A methionine on a helix is the landmark of this binding site, offering a flexible, oily side chain among polar groups and exposed backbone. It belongs to the target, an XRE family transcriptional regulator from Clostridia, and the binder facing it is a nanobody. Every structure and every effect on binding described here is computed, not measured.

Target sequence: MKREKLITLRKKSNLTQVQVADMVAINRSHYGFIENGERNPSFEVAHKISDAFGVTIEEAFPEEIFFGNRCYIKKQESA

Starting nanobody: DVQLQASGGGSVQAGGSLRLSCVASQNLSSIYQLGWYRQVPGSQRERVALILGPAIKYAGSVEGRFTISRDNAKNSIYLQMNNLKPEDSAVYYCRALRGPSYWGQGTQVTVSS

Predicted complex (target, then binder):
Amino acid sequence: MKREKLITLRKKSNLTQVQVADMVAINRSHYGFIENGERNPSFEVAHKISDAFGVTIEEAFPEEIFFGNRCYIKKQESA
Amino acid sequence: DVQLQASGGGSVQAGGSLRLSCVASQNLSSIYQLGWYRQVPGSQRERVALILGPAIKYAGSVEGRFTISRDNAKNSIYLQMNNLKPEDSAVYYCRALRGPSYWGQGTQVTVSS
């Protein structure tokens, strides 16, 4: 479902999805799909988003495991 | 592209203060993340202070001693460093994040006990 941690990080910083997408040089729809849980980020994109929020990748993506450049969801963290 | 010029480093005794400056080649008002990082030889560059939109964040080791600020009229960001400790010795880099990262050339801070 939605990535609530990303929503919280973004809103605490008073940023729009467009502004975050601009910071990390991805399309706004791409960021939107990631935040809404409709798309999993690559490791590279996840790292850029985490860096943009000034947090670790584990903090920004607590329900995810990255193997190579692929994203997998922890079974118990599907919510 | 953003070019950044860092200055203000130097040598100081423990307990002293320094103010770092970083001047940008273009207007900073459209850049949502600005920061100061530091690096000791042989280690990875570490985040010291960050401006993210209206929010400001600090590494725990410098909180209460360092203050980051920006002056959009001068296209500059600053790092006020008070109560300096020997472990604060490093090369300090300013950074602007706008798609790619843009980095200043670094300024050396040396704190002797």

Residues are numbered sequentially along each chain, not by an antibody scheme, and replacements are always in the binder. Of its three binding loops, CDR1 starts out touching the target's Leu15, Gln19, Met23, Asp51 and Ala52. CDR2 lies against target Ser13 through Leu15, Met23 and Phe53, while CDR3 reaches target Met23, Asp51 and Ala52.

What happens when Leu97Lys puts a charge in CDR3, where leucine rests against the target's Ala52? The variant comes out far behind in the prediction, and the starting design stays. No reliable binding arrangement emerges, but a plausible cause is the cost of taking a charged group out of water to face a nonpolar surface.

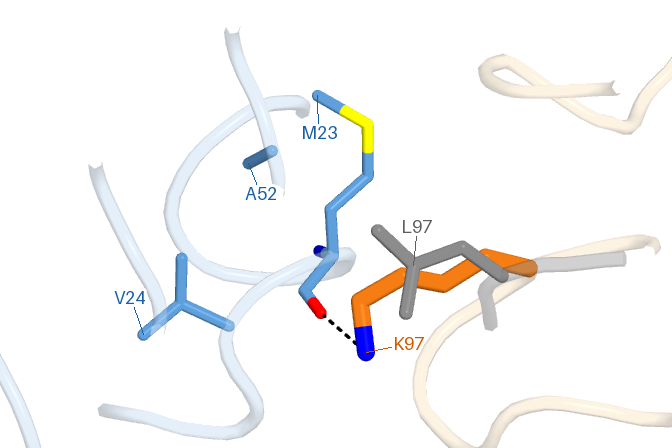
Leu97Lys is shown with the old side chain in gray, the new one in orange, and target Met23, Val24 and Ala52 in blue. The close-ups each come from a single predicted structure, whose polar contacts are dashed; the text goes by what most predictions agree on, which may be fewer bonds.

Binder Leu52 in CDR2 nestles among target Ser13, Leu15, Met23 and Phe53, and binder Gly99 in CDR3 hydrogen-bonds to target Met23, backbone to backbone. How do Leu52Phe and Gly99Phe fare together? They fall far behind the start, with no dependable placement on the target. The rings may be too bulky, though neither can be blamed alone.

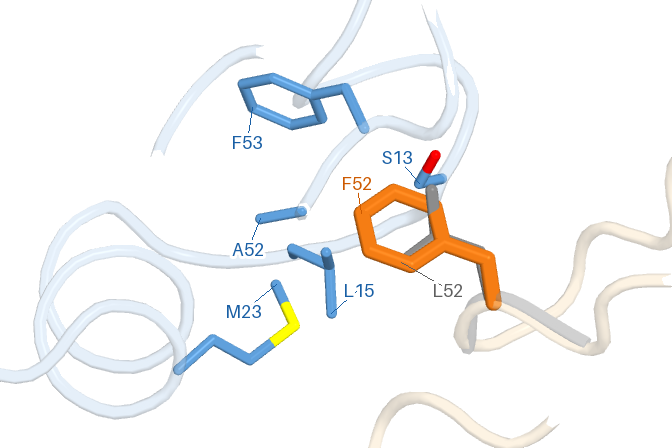
Leu52Phe is laid onto the earlier design's pose, among target Ser13, Leu15, Met23, Ala52 and Phe53.

Does Ala55Val matter, given that this CDR2 alanine has no lasting contact with the target? The variant comes out ahead in the prediction and becomes the best design so far. Valine grazes target Lys12 and Ser13, so its extra methyl groups may extend the edge of the interface.

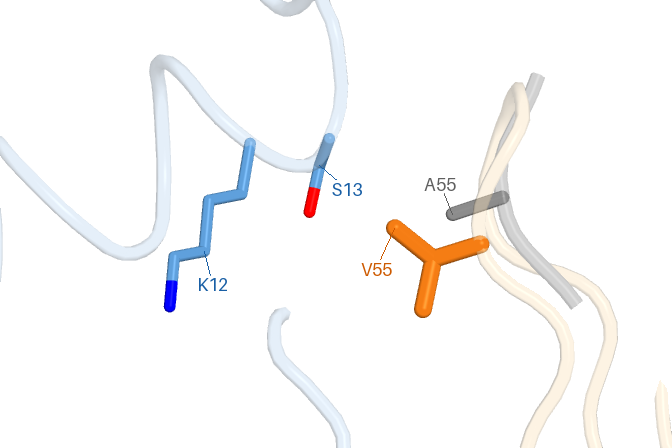
Ala55Val appears beside target Lys12 and Ser13.

What of Pro54Trp with Leu97Met, replacing a CDR2 proline that lies against target Ser13 and Asn14 and the leucine on target Ala52? The prediction is about level, and the pair is not kept. Tryptophan touches target Asn14 and forms a backbone hydrogen bond with Ser13, while methionine meets target Asp51 and Ala52. However, binder Leu52 leaves target Met23, and binder Lys57 loses a hydrogen bond to the target's Gly54 backbone. Gains and losses may cancel.

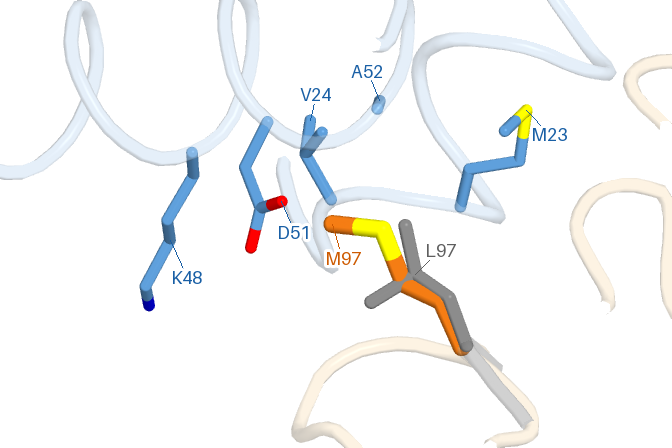
Leu97Met is drawn with target Met23, Val24, Lys48, Asp51 and Ala52.

And if the same proline beside target Ser13 and Asn14 is changed alone, by Pro54Val? This variant moves ahead and is carried forward. Valine keeps both neighbors and bonds to the backbone of target Ser13, while binder Gly99 gains a backbone bond to target Asp22. Proline has no amide hydrogen to donate, so replacing it probably helps. Yet the tryptophan variant also bonded to target Ser13 without advancing, so side-chain size or its companion replacement may matter too.

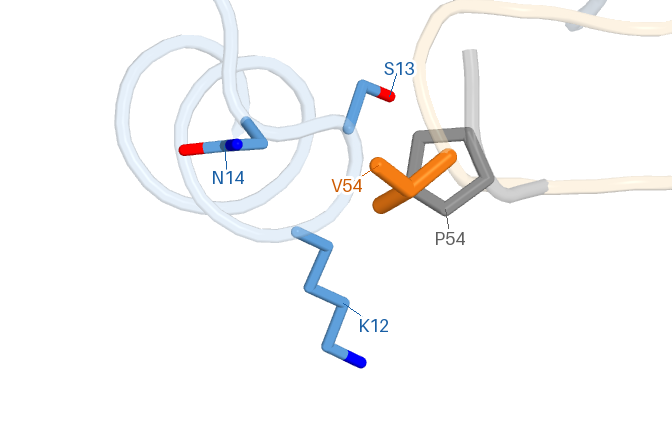
Pro54Val is shown near target Lys12, Ser13 and Asn14.

Binder Gly99 now pairs with the backbone of target Asp22 and Met23, so what does Gly99Arg do? It comes out behind, and glycine stays. Arginine forms a salt bridge with target Asp22, bonds to its backbone and lies along it, Met23 and Ala25. But the earlier backbone pairing is lost, as is binder Leu52's contact with target Met23. An attractive charge pair apparently cannot make up for glycine's close fit.

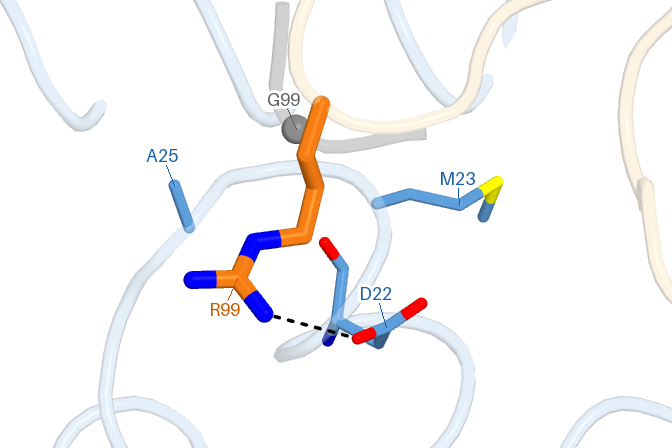
Gly99Arg appears with target Asp22, Met23 and Ala25.

How does Leu50Ile fare at the base of CDR2, where leucine only brushes target Gly54? The prediction hardly moves, so leucine remains. Isoleucine makes the same light contact, although binder Lys57 loses its bond to the target's Gly54 backbone. A similar nonpolar side chain seems tolerable here.

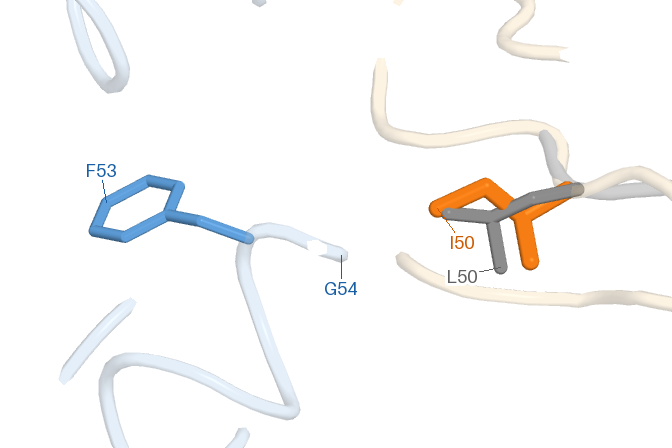
Leu50Ile is drawn beside target Phe53 and Gly54.

In CDR1, binder Gln33 hydrogen-bonds to the backbone of target Asp51 and Ala52. What follows from Gln33Val? The variant lands far behind and is dropped. Valine touches target Met23 instead, binder Leu52 loses target Leu15 and Met23, and binder Lys57 loses its bond to target Gly54. Backbone carbonyls near a helix end often lack partners, and glutamine's amide probably serves them as valine cannot.

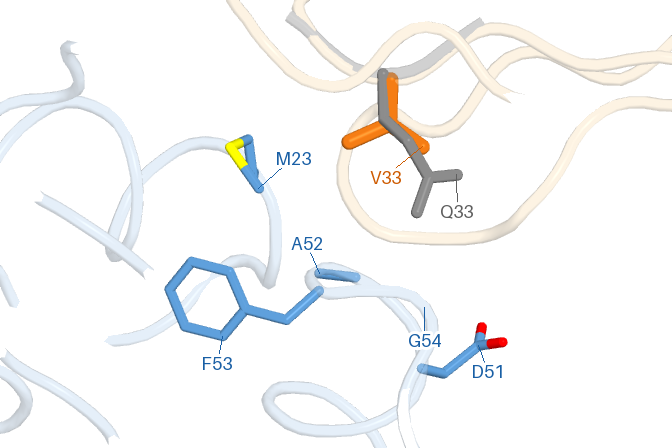
Gln33Val is shown with target Met23 and Asp51 through Gly54.

What does Gly99Ile bring to the spot where glycine pairs with the backbone of target Asp22 and Met23? It puts the variant far behind, with no trustworthy docked arrangement. Taken with the arginine result, this suggests that the loop needs glycine's small size or unusual backbone freedom.

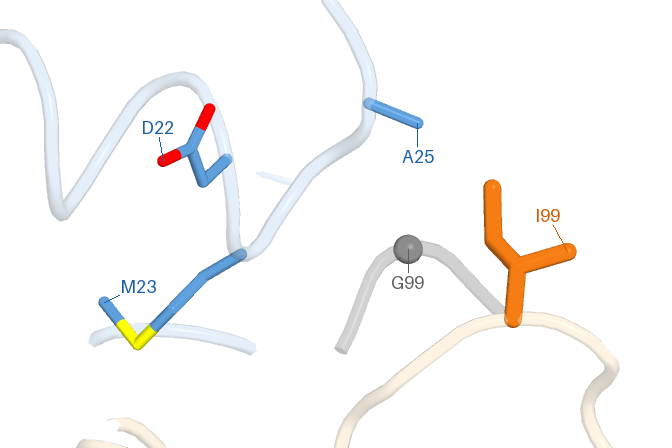
Gly99Ile is overlaid on the earlier design's pose, near target Asp22, Met23 and Ala25.

Neither binder Leu28 in CDR1 nor Pro100 in CDR3 touches the target steadily, so what comes of Leu28Ile with Pro100Ser? The pair comes out ahead in the prediction, and both join the best design so far. Neither new residue makes a lasting contact, and binder Leu52 slips off target Met23. The contacts do not explain the gain, and the credit cannot be divided.

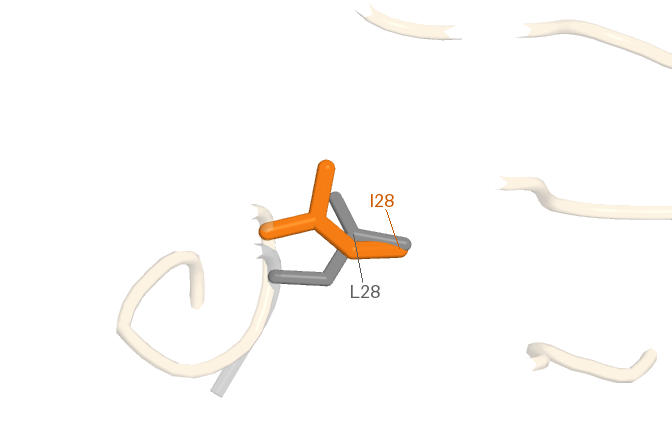
Leu28Ile is shown with no target residue near enough to draw.

Does Ser29Ala, at the neighboring CDR1 position that also lacks steady target contact, change anything? The variant runs about even and is not adopted. Alanine stays clear of the target too, suggesting that the hydroxyl contributes little.

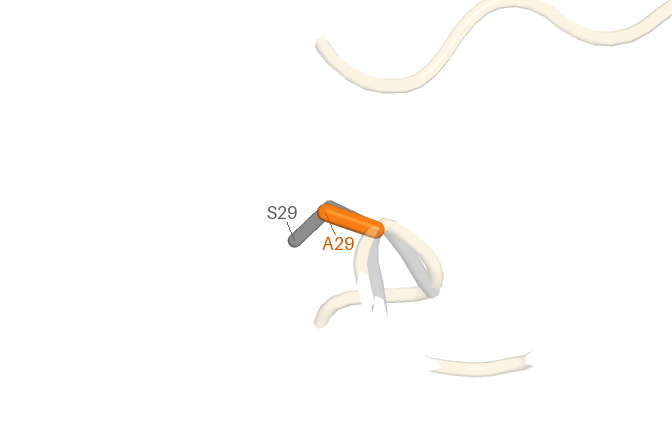
Ser29Ala appears alone, with no target residue close by.

Binder Arg98 in CDR3 only skims target Asp22 and Met23. What is the effect of Arg98Pro? The prediction places it far behind, so arginine stays. Proline presses against both residues, and binder Leu52 and Leu97 reach target Met23. Meanwhile, binder Tyr32 loses its hydrogen bond to target Gln19, binder Leu97 leaves target Ala52, and binder Gly99 loses its bond to target Met23. Proline's rigid ring probably reshapes the loop and displaces its neighbors.

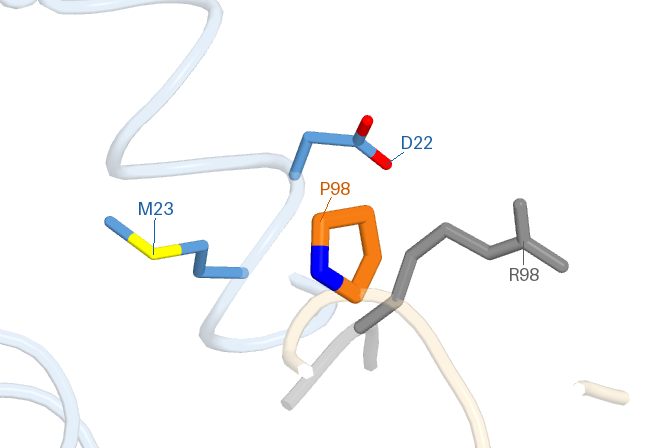
Arg98Pro is drawn with target Asp22 and Met23.

What if Ser29Ala and Ser100Ala together replace two serines that have no steady hold on the target? The result is roughly a tie, and both serines remain. Binder Ala100 just grazes target Met23, and neither hydroxyl seems important to predicted binding.

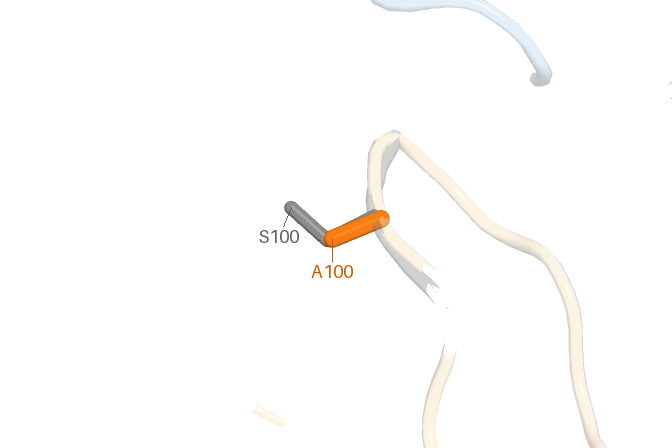
Ser100Ala is shown without target residues, none being close enough to draw.

How do Gln33Leu and Val54Gln do, when the old glutamine bonds to the backbone of target Asp51 and Ala52, and the old valine engages target Ser13 and Asn14? They come out far behind and are discarded. Binder Gln54 keeps the backbone bond to target Ser13 and adds a hydrogen bond to Asn14. Binder Leu33 touches target Met23 and Ala52 but loses the hydrogen bonds. That echo of Gln33Val makes position 33 the likelier culprit, though this variant does not isolate it.

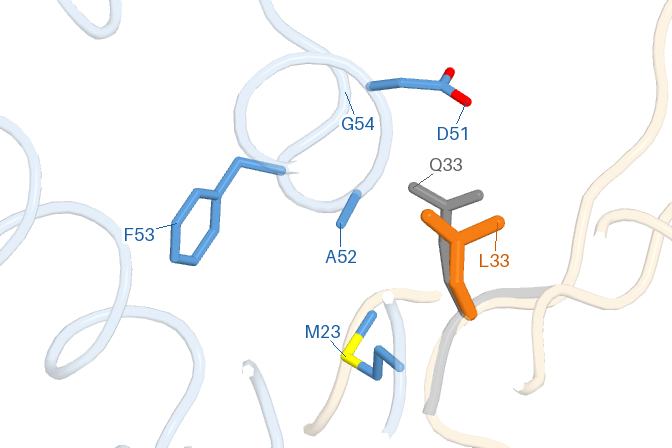
Gln33Leu appears among target Met23 and Asp51 through Gly54.

Where binder Leu97 rests on target Ala52, how does the aromatic replacement Leu97Phe compare? It trails the best design so far. The ring touches target Met23, Asp51 and Ala52, but binder Tyr32 loses its bond to target Gln19, and the binder's framework Arg47 no longer lies against target Gly54. The added bulk may wedge other contacts apart.

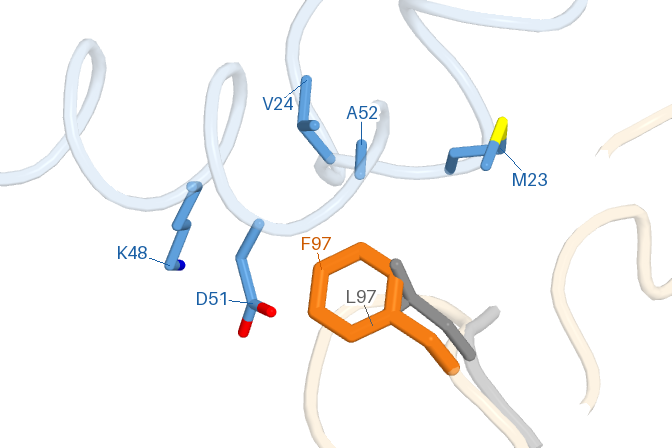
Leu97Phe is shown with target Met23, Val24, Lys48, Asp51 and Ala52.

Binder Leu52 currently sits against target Ser13, Leu15 and Phe53, so where does Leu52Met lead? The variant falls behind, and leucine is retained. Methionine keeps only target Phe53, which suggests that a branched side chain fills this patch better than a flexible, unbranched one.

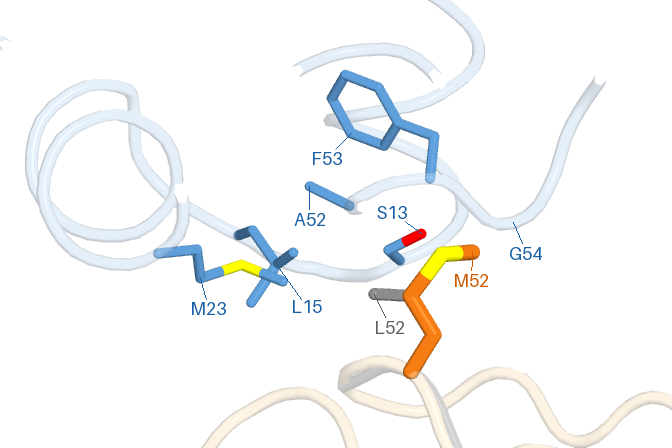
Leu52Met is drawn among target Ser13, Leu15, Met23 and Ala52 through Gly54.

What about Tyr32Thr in CDR1, where tyrosine covers target Leu15, Gln19 and Met23 and hydrogen-bonds to that glutamine? The prediction puts it behind, and tyrosine stays. Threonine retains target Leu15 and Met23, and binder Leu52 and Leu97 also reach that methionine. Target Gln19 is lost, probably because threonine's hydroxyl lacks the reach.

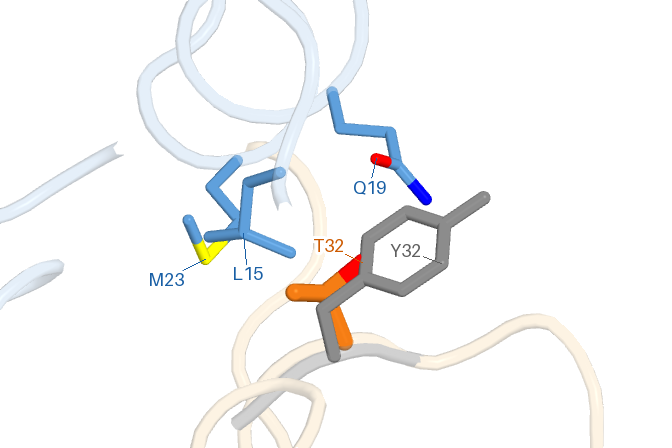
Tyr32Thr appears with target Leu15, Gln19 and Met23.

How does the interface respond when Leu50Lys adds a charge where leucine lightly meets target Gly54? The variant drops far behind and is set aside. Lysine bonds to the backbone of target Phe53 and binder Leu52 regains target Met23, but binder Tyr32 loses its bond to target Gln19. Partly burying a charge may cost more than the new bond returns.

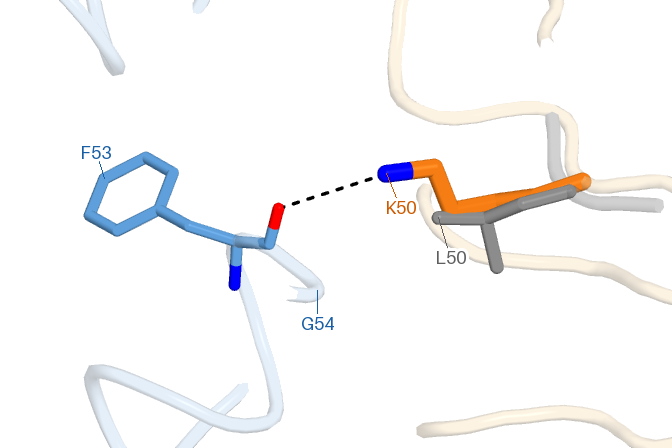
Leu50Lys is shown beside target Phe53 and Gly54.

Binder Val55 now leans on target Ser13, and binder Arg95 in CDR3 forms a salt bridge with target Asp51. What do Val55Asp and Arg95Gln do together? They come out far behind, leaving no reliable arrangement to inspect. Removing the charge pair or putting an acid at a packing position could each be responsible.

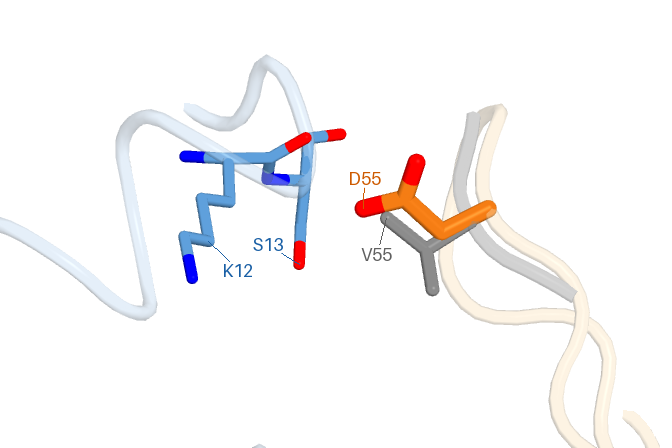
Val55Asp is laid onto the earlier design's pose, beside target Lys12 and Ser13.

The overall best design carries Leu28Ile, Pro54Val, Ala55Val and Pro100Ser. It comes out far ahead of the start in the prediction, with a confidently modelled interface.

Final sequence: DVQLQASGGGSVQAGGSLRLSCVASQNISSIYQLGWYRQVPGSQRERVALILGVVIKYAGSVEGRFTISRDNAKNSIYLQMNNLKPEDSAVYYCRALRGSSYWGQGTQVTVSS

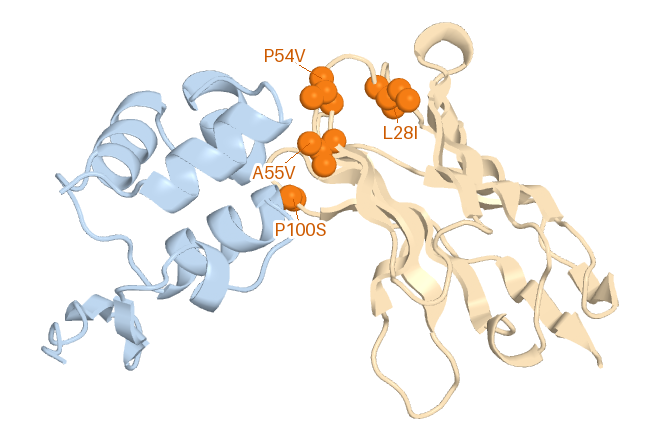
The final complex shows the target in pale blue and the binder in pale orange, with side chains that differ from the start as orange spheres.

Against this target, the predictions favor a binder that satisfies exposed backbone. Binder Gln33 offers an amide to target Asp51 and Ala52, while binder Arg47 and Lys57 offer long hydrogen-bond donors to target Gly54 and Phe53, respectively. The binder's own backbone pairs with target Ser13 at Val54, and with target Asp22 and Met23 at Gly99.

Around these bonds, they favor a tyrosine at binder position 32 to span target Leu15, Gln19 and Met23, leucines at binder positions 52 and 97, and compact valines at 54 and 55. Binder Arg95 retains its salt bridge to target Asp51, though it is never tested alone, and binder Ile28 and Ser100 are supported only as a pair. The predictions argue against lysine at binder position 50 or 97, methionine at 52, phenylalanine at 97, proline at 98, a large side chain at 99 and a nonpolar one at 33. Extra contact with target Met23 is not favored when it costs existing hydrogen bonds.